# Mutating a nanobody against a CHC2 zinc finger protein

The starting design is a nanobody (VHH) that lies across the strands and nearby loops of a CHC2 zinc finger domain-containing protein from Negativicutes. All structures and binding effects here are computed, not measured.

Target sequence: MRDPRMEAFVQQVRAGTDILAVVQSYVSLKRKGNRYWGCCPFHSEKTASFSVVPSEGFFYCFGCHAGGDAFKFLSLIEHITPFEAILRQAEQLGIERPARKRDAQVHI

Starting nanobody: DVQLVESGGGSVQAGGSLRLSCAASGRTSSIDLMAWFRQAPGKEREFVVAISWRDGDSSYADSVKGRFTISVDNAKDTVYLQMNSLKPEDTAVYYCAAAAPVGGSGDFIEYWGLGTQVTVSS

Computed backbone of the complex, before any changes:
């Protein structure tokens, strides 16, 4: 069973995270209808086999077979865990992580 | 599961045309993207084109832009590749592939056909 406060936090960060904005920080994309196409940042290629579907919240690359949500993308491009990606997005969004019990009560 | 069967390959002289088909069967509603790849003898398999299964939006490799056109017929669950102005360099086995998201996790599964031979003689 996961902590309900942590689950709510993750859902709030997910709801506030725009995969298109995240990916466009790293990849030049061209819009074609509901899908954005570009060259994959995870392997060398000359063709736009990488795509993002903002309404569905995922990316996929046929060239290297990588795919997932915004946190998976960040984990791959920044070489961090998905949870670390969530924490970084929370900071950018101004969403506070649930406080840990007693961490704030340290006195000399 | 999804099954993919390619057809329409053959031999043609340079400058000619061929039309490939890829018929999908099974859980075709799960498909997000379809693609064509090709592999010439002694070379790595290379991306040719991808198409959005539902929307028909596509992205082509530079080597085939303006010569190849991909389309989808959702009534027949079939993708077509019209290949015009063929060159000897287009000689390869052409493979159809599909990518489908799995659950809500963002994982994908790929399905591949067995391929169809295209030979372009000079």
């Amino acid at each position: 069973m996961r902590d309900p406060r942590m689950e709510a936090f993750v859902q709030q960060v997910r709801a506030g995270t725009d995969i298109l904005a995240v990916v466009q920080s790293y990849v030049s994309l061209k819009r074609k209808g509901n899908r954005y196409w570009g060259c994959c940042p995870f392997h060398s290629e000359k063709t736009a086999s990488f795509s993002v579907v903002p309404s569905e919240g995922f990316f996929y690359c046929f060239g290297c077979h990588a795919g997932g949500d915004a946190f998976k993308f960040l984990s791959l491009i920044e070489h961090i865990t998905p949870f670390e990606a969530i924490l970084r997005q929370a900071e950018q969004l101004g969403i506070e992580r649930p406080a840990r019990k007693r961490d704030a009560q340290v006195h000399i | 599961d999804v099954q993919l069967v390619e057809s329409g390959g053959g031999s043609v002289q340079a400058g000619g045309s061929l039309r490939l088909s890829c018929a999908a069967s099974g859980r075709t509603s799960s498909i997000d993207l379809m693609a064509w790849f090709r592999q010439a003898p002694g070379k790595e398999r290379e991306f040719v084109v991808a198409i959005s299964w539902r929307d028909g939006d596509s992205s082509y490799a530079d080597s085939v832009k303006g010569r190849f056109t991909i389309s989808v017929d959702n009534a027949k669950d079939t993708v077509y590749l019209q290949m015009n102005s063929l060159k000897p360099e287009d000689t390869a086995v052409y493979y159809c592939a599909a990518a489908a998201p799995v659950g809500g996790s963002g994982d994908f599964i790929e399905y591949w056909g067995l391929g169809t031979q295209v030979t372009v003689s000079s």

Numbering is sequential along each chain, not by an antibody scheme. The binder's CDR1 and CDR2 cover target K32, R35 and W37, while CDR3 lies over F58, Y60, F62 and H65. Framework residues F37 and F47 also meet target F62. Each trial is compared with the parent sequence, meaning the best design so far.

## Trial 1: F to L at position 108

Following this mutation, the target is predicted to be bound worse than by the parent sequence. In CDR3, F108 rests against target F58, Y60 and G67. Leucine keeps only Y60, so it probably covers too little of this aromatic patch. F108 stays.

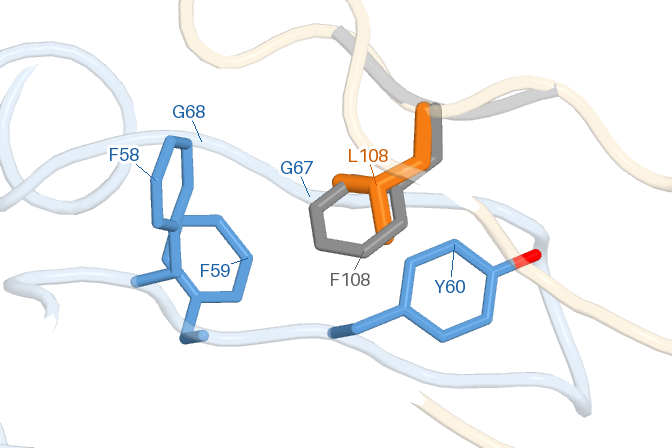
F to L at position 108 near target F58, Y60 and G67, with the old side chain gray, the new one orange and target residues blue. These views use one predicted model apiece and draw its polar contacts as dashes; the text follows the consensus of the predictions, so the two can differ.

## Trial 2: E to I at position 110

Introducing isoleucine sharply lowers predicted binding. The CDR3 glutamate hydrogen-bonds to target Y60 and H65 and lies against F62. Isoleucine cannot make those bonds, which may be why the mutant has no reliable placement on the target. E110 stays.

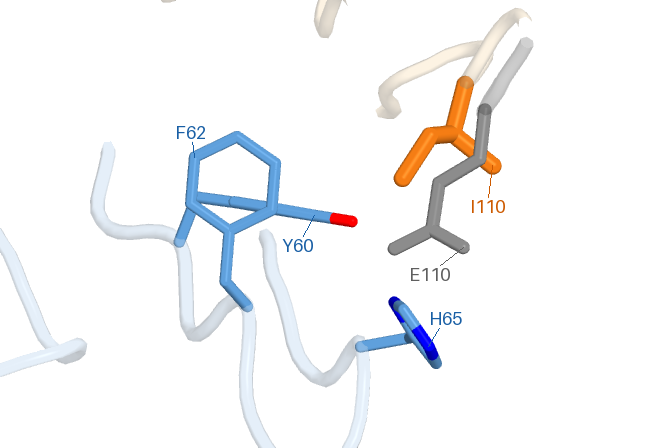
E to I at position 110, with target Y60, F62 and H65.

## Trial 3: G to K at position 106

Computationally, the lysine variant compares favorably with the parent sequence. Binder G106 makes a backbone hydrogen bond with target G68, whereas lysine loses it and sits near the like-charged R14. Neither change explains a gain, though a new contact between binder S105 and target F58 suggests that CDR3 settles differently. K106 is carried forward.

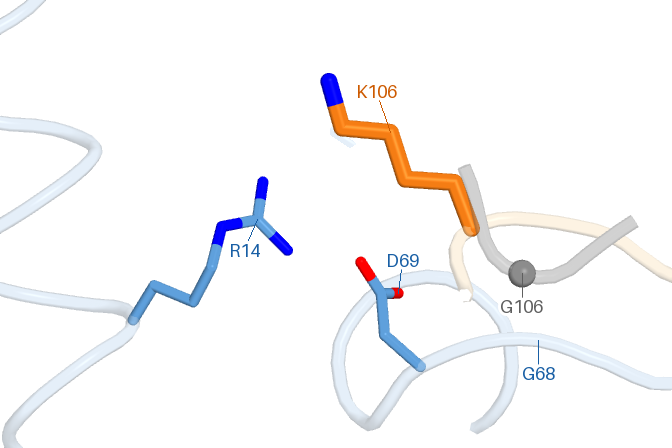
G to K at position 106, with target R14, G68 and D69.

## Trial 4: M to V at position 34 and D to E at position 55

With both mutations, the target is expected to be bound better than by the parent sequence. In CDR1, either residue at 34 only grazes target F62. In CDR2, the longer glutamate turns a marginal contact with target N34 into packing and a hydrogen bond, and binder S52 gains a hydrogen bond to target R35. Extra reach is a plausible cause, but neither mutation is tested alone. Both are carried forward.

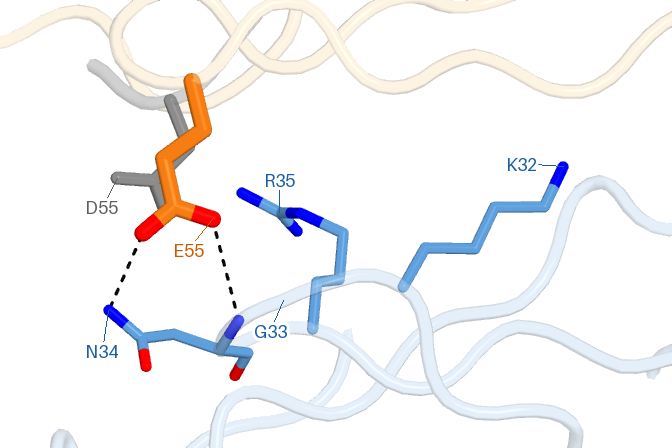
D to E at position 55, with target K32, N34 and R35.

## Trial 5: D to W at position 57

Introducing tryptophan greatly weakens modelled binding. In the current parent sequence, this CDR2 aspartate lies against target K32 and hydrogen-bonds to W37. The mutant finds no convincing pose, perhaps because a bulky ring both removes that bond and crowds the site. D57 stays.

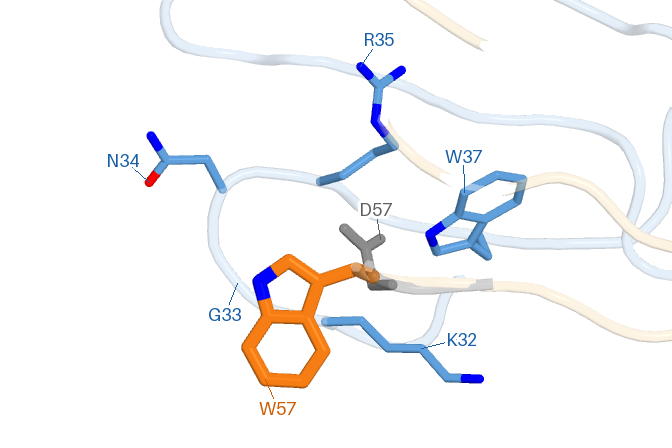
D to W at position 57, with target K32, R35 and W37.

## Trial 6: P to S at position 101

In the calculation, the serine variant binds far worse than the parent sequence. P101 in CDR3 sits against target F58, while serine holds no lasting contact. Proline likely supplies both a nonpolar surface for the ring and stiffness for the loop, and it is retained.

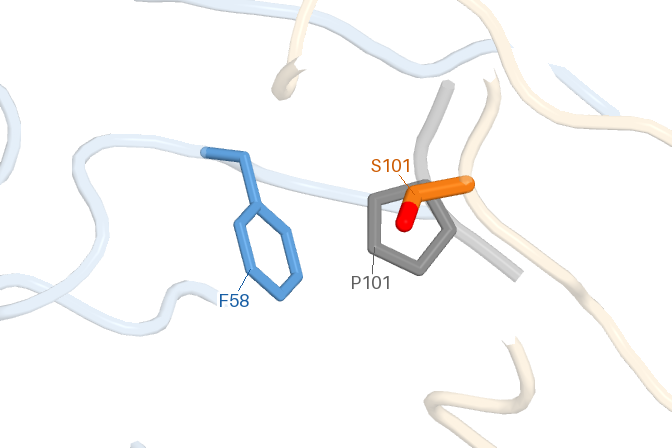
P to S at position 101, with target F58.

## Trial 7: D to T at position 57 and F to W at position 108

After these mutations, the target is predicted to be bound about as well as by the parent sequence. Threonine still meets target K32 but loses the W37 hydrogen bond, and binder S52 loses its bond to R35. Tryptophan covers target F58, Y60 and G67 as phenylalanine does. Both may be tolerated, or one may offset the other. Neither is adopted.

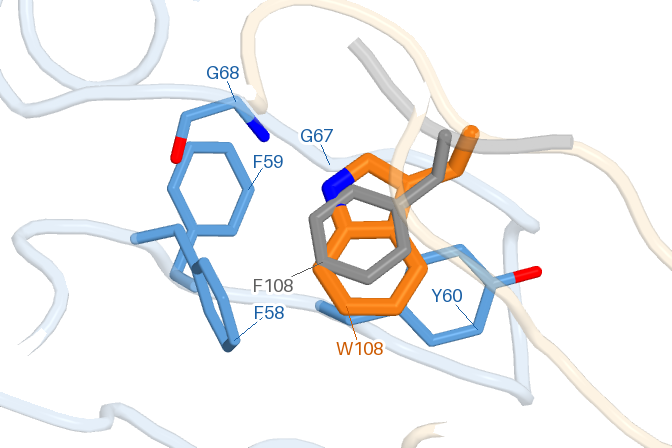
F to W at position 108, with target F58, Y60 and G67.

## Trial 8: D to R at position 32

Introducing arginine cuts predicted binding severely. D32 in CDR1 forms a salt bridge and a backbone hydrogen bond with target R35 and touches F58. Reversing the charge presumably turns attraction into repulsion, and the mutant cannot be placed with confidence. D32 stays.

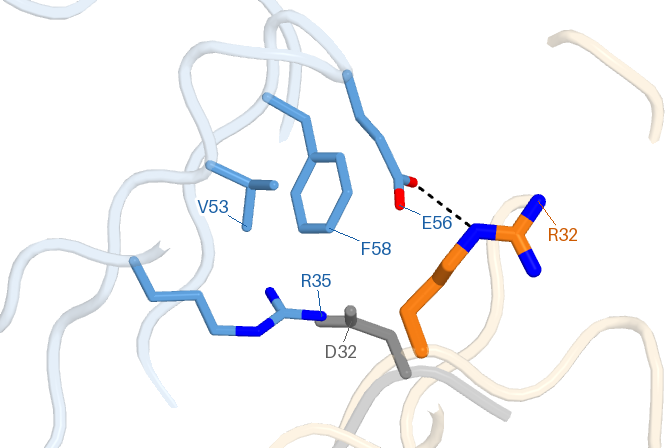
D to R at position 32, with target R35, E56 and F58.

## Trial 9: S to G at position 105

Computationally, the glycine variant outperforms the parent sequence. Binder S105 touches target F58 and shares a backbone hydrogen bond with D69, while glycine only brushes F58, G68 and D69. The contacts do not explain the gain, although glycine might let CDR3 bend with less strain. G105 is carried forward.

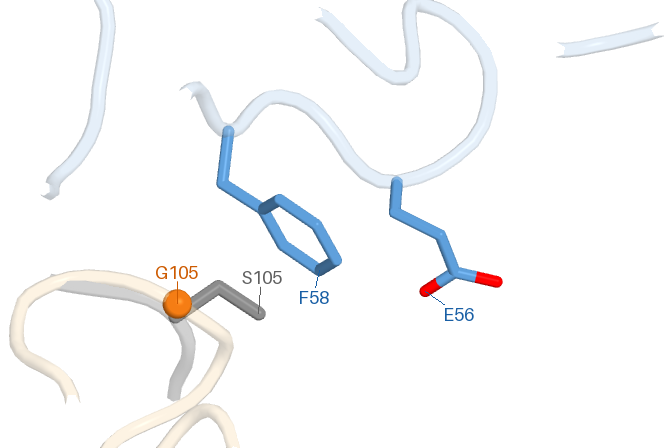
S to G at position 105, with target E56 and F58.

## Trial 10: L to N at position 33 and A to S at position 99

With this pair, the target is expected to be bound much worse than by the parent sequence. L33 in CDR1 nestles among target R35, W37, Y60 and F62, but asparagine keeps only F62. Serine at 99 in CDR3 preserves alanine's contacts with target Y60 and F62, and binder S52 now touches R35 without hydrogen bonding. Lost hydrophobic packing at 33 is the likelier cause, though it is not isolated. Both mutations are dropped.

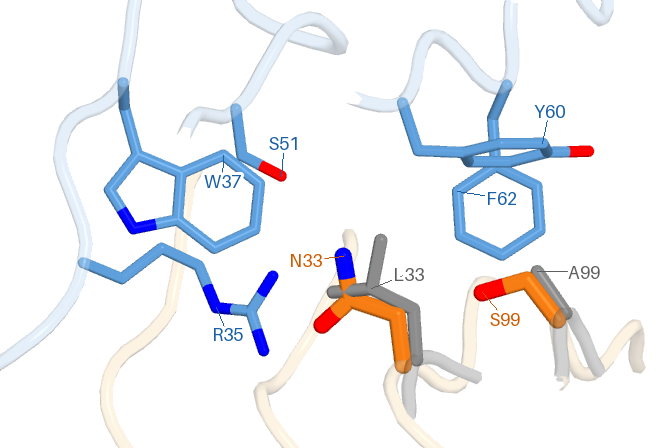
L to N at position 33 and A to S at position 99, with target R35, W37, Y60 and F62.

## Trial 11: S to T at position 59

Introducing threonine leaves predicted binding essentially intact. Like serine, it lies against target W37 from CDR2 and hydrogen-bonds to the A48 backbone, as suits their shared hydroxyl. Added packing on A48 brings no clear benefit, so S59 stays.

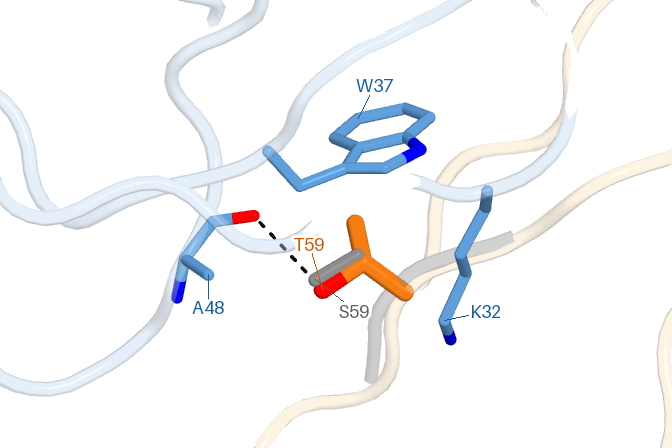
S to T at position 59, with target W37 and A48.

## Trial 12: A to V at position 50 and S to T at position 59

In the model, this double mutant binds comparably to the parent sequence. Valine in CDR2 meets target W37 and F62 as alanine does, and threonine behaves as before. Binder A97 gains contact with target F62, but L33 leaves target W37, and the hydrogen bonds from D32's backbone and S52 to target R35 disappear. The pair is not adopted.

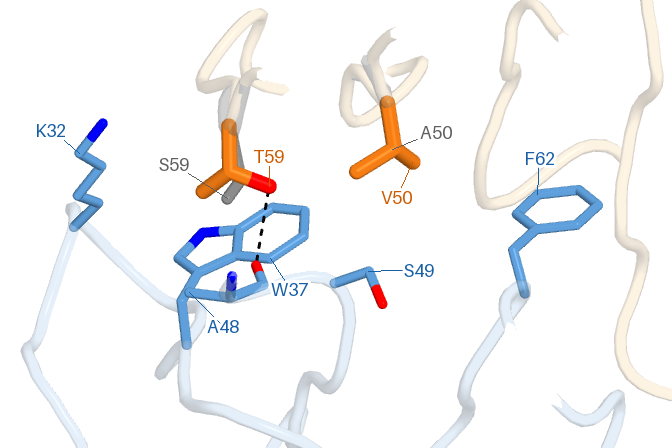
A to V at position 50 and S to T at position 59, with target W37, A48 and F62.

## Trial 13: A to V at position 50

With valine alone, the target is predicted to be bound about as well as by the parent sequence. The same contacts shift around target F62, W37 and R35, so that rearrangement does not need T59. The larger side chain seems to trade contacts without a net gain. A50 stays.

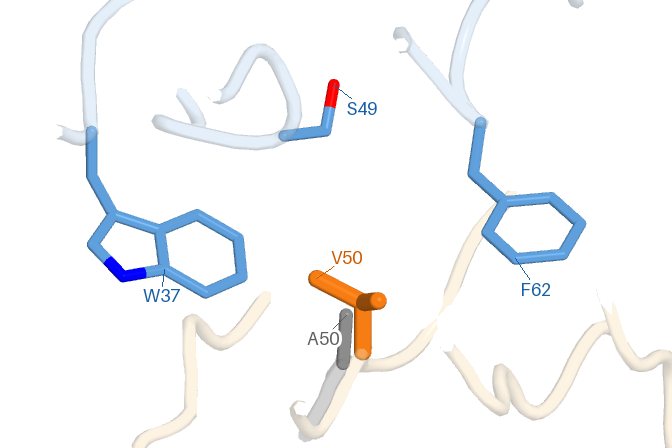
A to V at position 50, with target W37, S49 and F62.

## Trial 14: D to V at position 57

Introducing valine lowers computed binding. It still touches target K32, but has neither the charge to complement that lysine nor an oxygen to bond with W37. The hydrogen bonds from binder S52 and D32's backbone to target R35 also go. D57 stays.

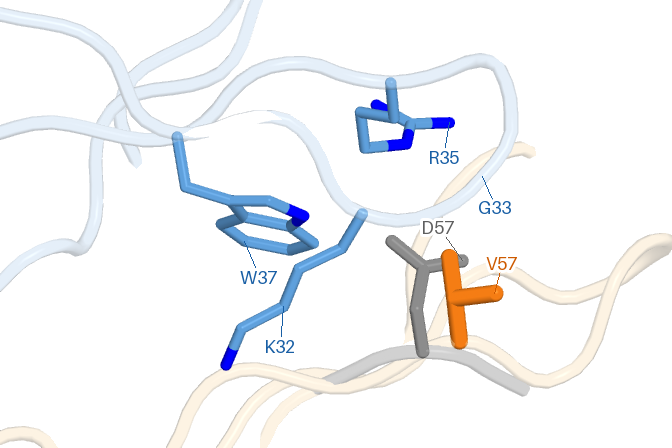
D to V at position 57, with target K32, R35 and W37.

## Trial 15: S to N at position 58 and F to M at position 108

Computationally, this pair compares unfavorably with the parent sequence. Asparagine in CDR2 keeps the backbone hydrogen bond to target K32, and methionine still reaches target F58, Y60 and G67. Binder D107 gains a salt bridge with target K72, while L33 loses target Y60 and S52 loses its R35 bond. Removing the ring at 108 may matter, as with leucine, but the effects cannot be separated. Neither is kept.

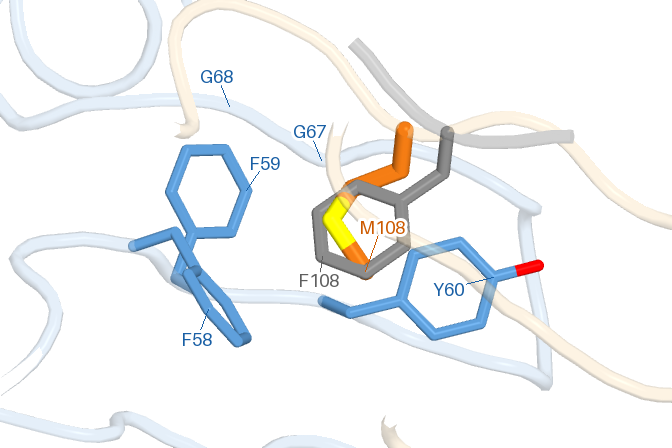
F to M at position 108, with target F58, Y60 and G67.

## Trial 16: D to L at position 57

Following this mutation, the target is expected to be bound worse than by the parent sequence. Leucine reaches target G33 as well as K32, but gives up the same hydrogen bonds to W37 and R35 as valine. Added nonpolar contact apparently does not compensate, so D57 stays.

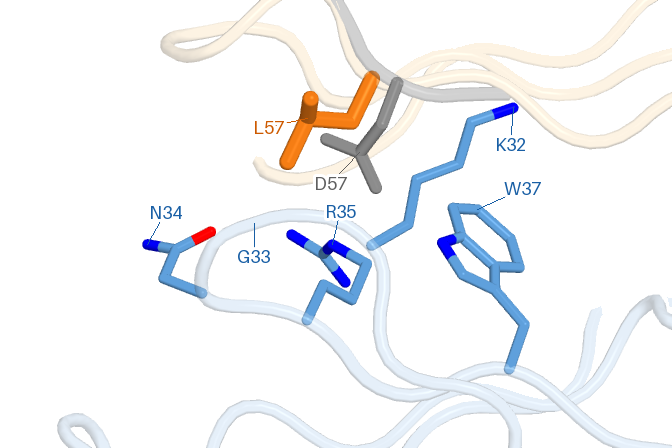
D to L at position 57, with target K32, G33, R35 and W37.

## Trial 17: D to G at position 57

Introducing glycine reduces predicted binding. It hardly reaches target K32 or W37, and binder E55 loses its hydrogen bond to target N34, although S52 gains packing against R35. Since glycine adds no bulk, aspartate's polar group itself probably matters. D57 stays.

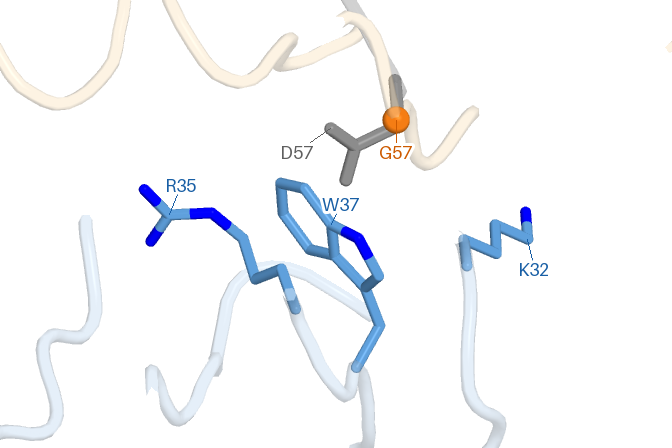
D to G at position 57, with target K32, R35 and W37.

## The final design

The best design comes from trial 9 and carries M to V at position 34, D to E at position 55, S to G at position 105 and G to K at position 106. It has a confidently modelled interface and is predicted to bind far better than the start.

Final nanobody: DVQLVESGGGSVQAGGSLRLSCAASGRTSSIDLVAWFRQAPGKEREFVVAISWREGDSSYADSVKGRFTISVDNAKDTVYLQMNSLKPEDTAVYYCAAAAPVGGGKDFIEYWGLGTQVTVSS

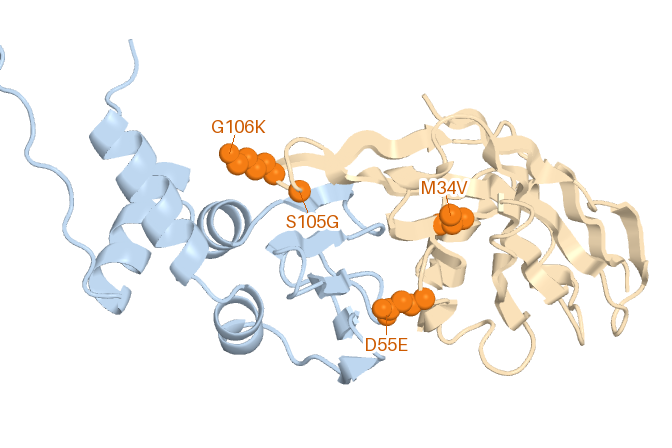
The whole final complex, with the target pale blue, the binder pale orange and side chains that differ from the start as orange spheres.

## What this target wants

The predictions favor nonpolar cover for the target's aromatic W37, F58, Y60 and F62. On the binder, that means proline at 101, an aromatic ring at 108 and probably leucine at 33, supported by framework F37 and F47. Alanine or valine suits 50, and serine or threonine suits 59.

Around that patch, they favor acidic binder residues: D32 against target R35, D57 by K32 and W37, and E110 against Y60 and H65. E55 reaching target N34 is favored together with V34. Glycine at 105 and lysine at 106 also help in the model, for reasons the contacts leave unclear.

The predictions argue against a positive charge at 32, isoleucine at 110, serine at 101, leucine at 108, and hydrophobic residues or glycine at 57. Threonine at 57 holds level in its only test, alongside W108.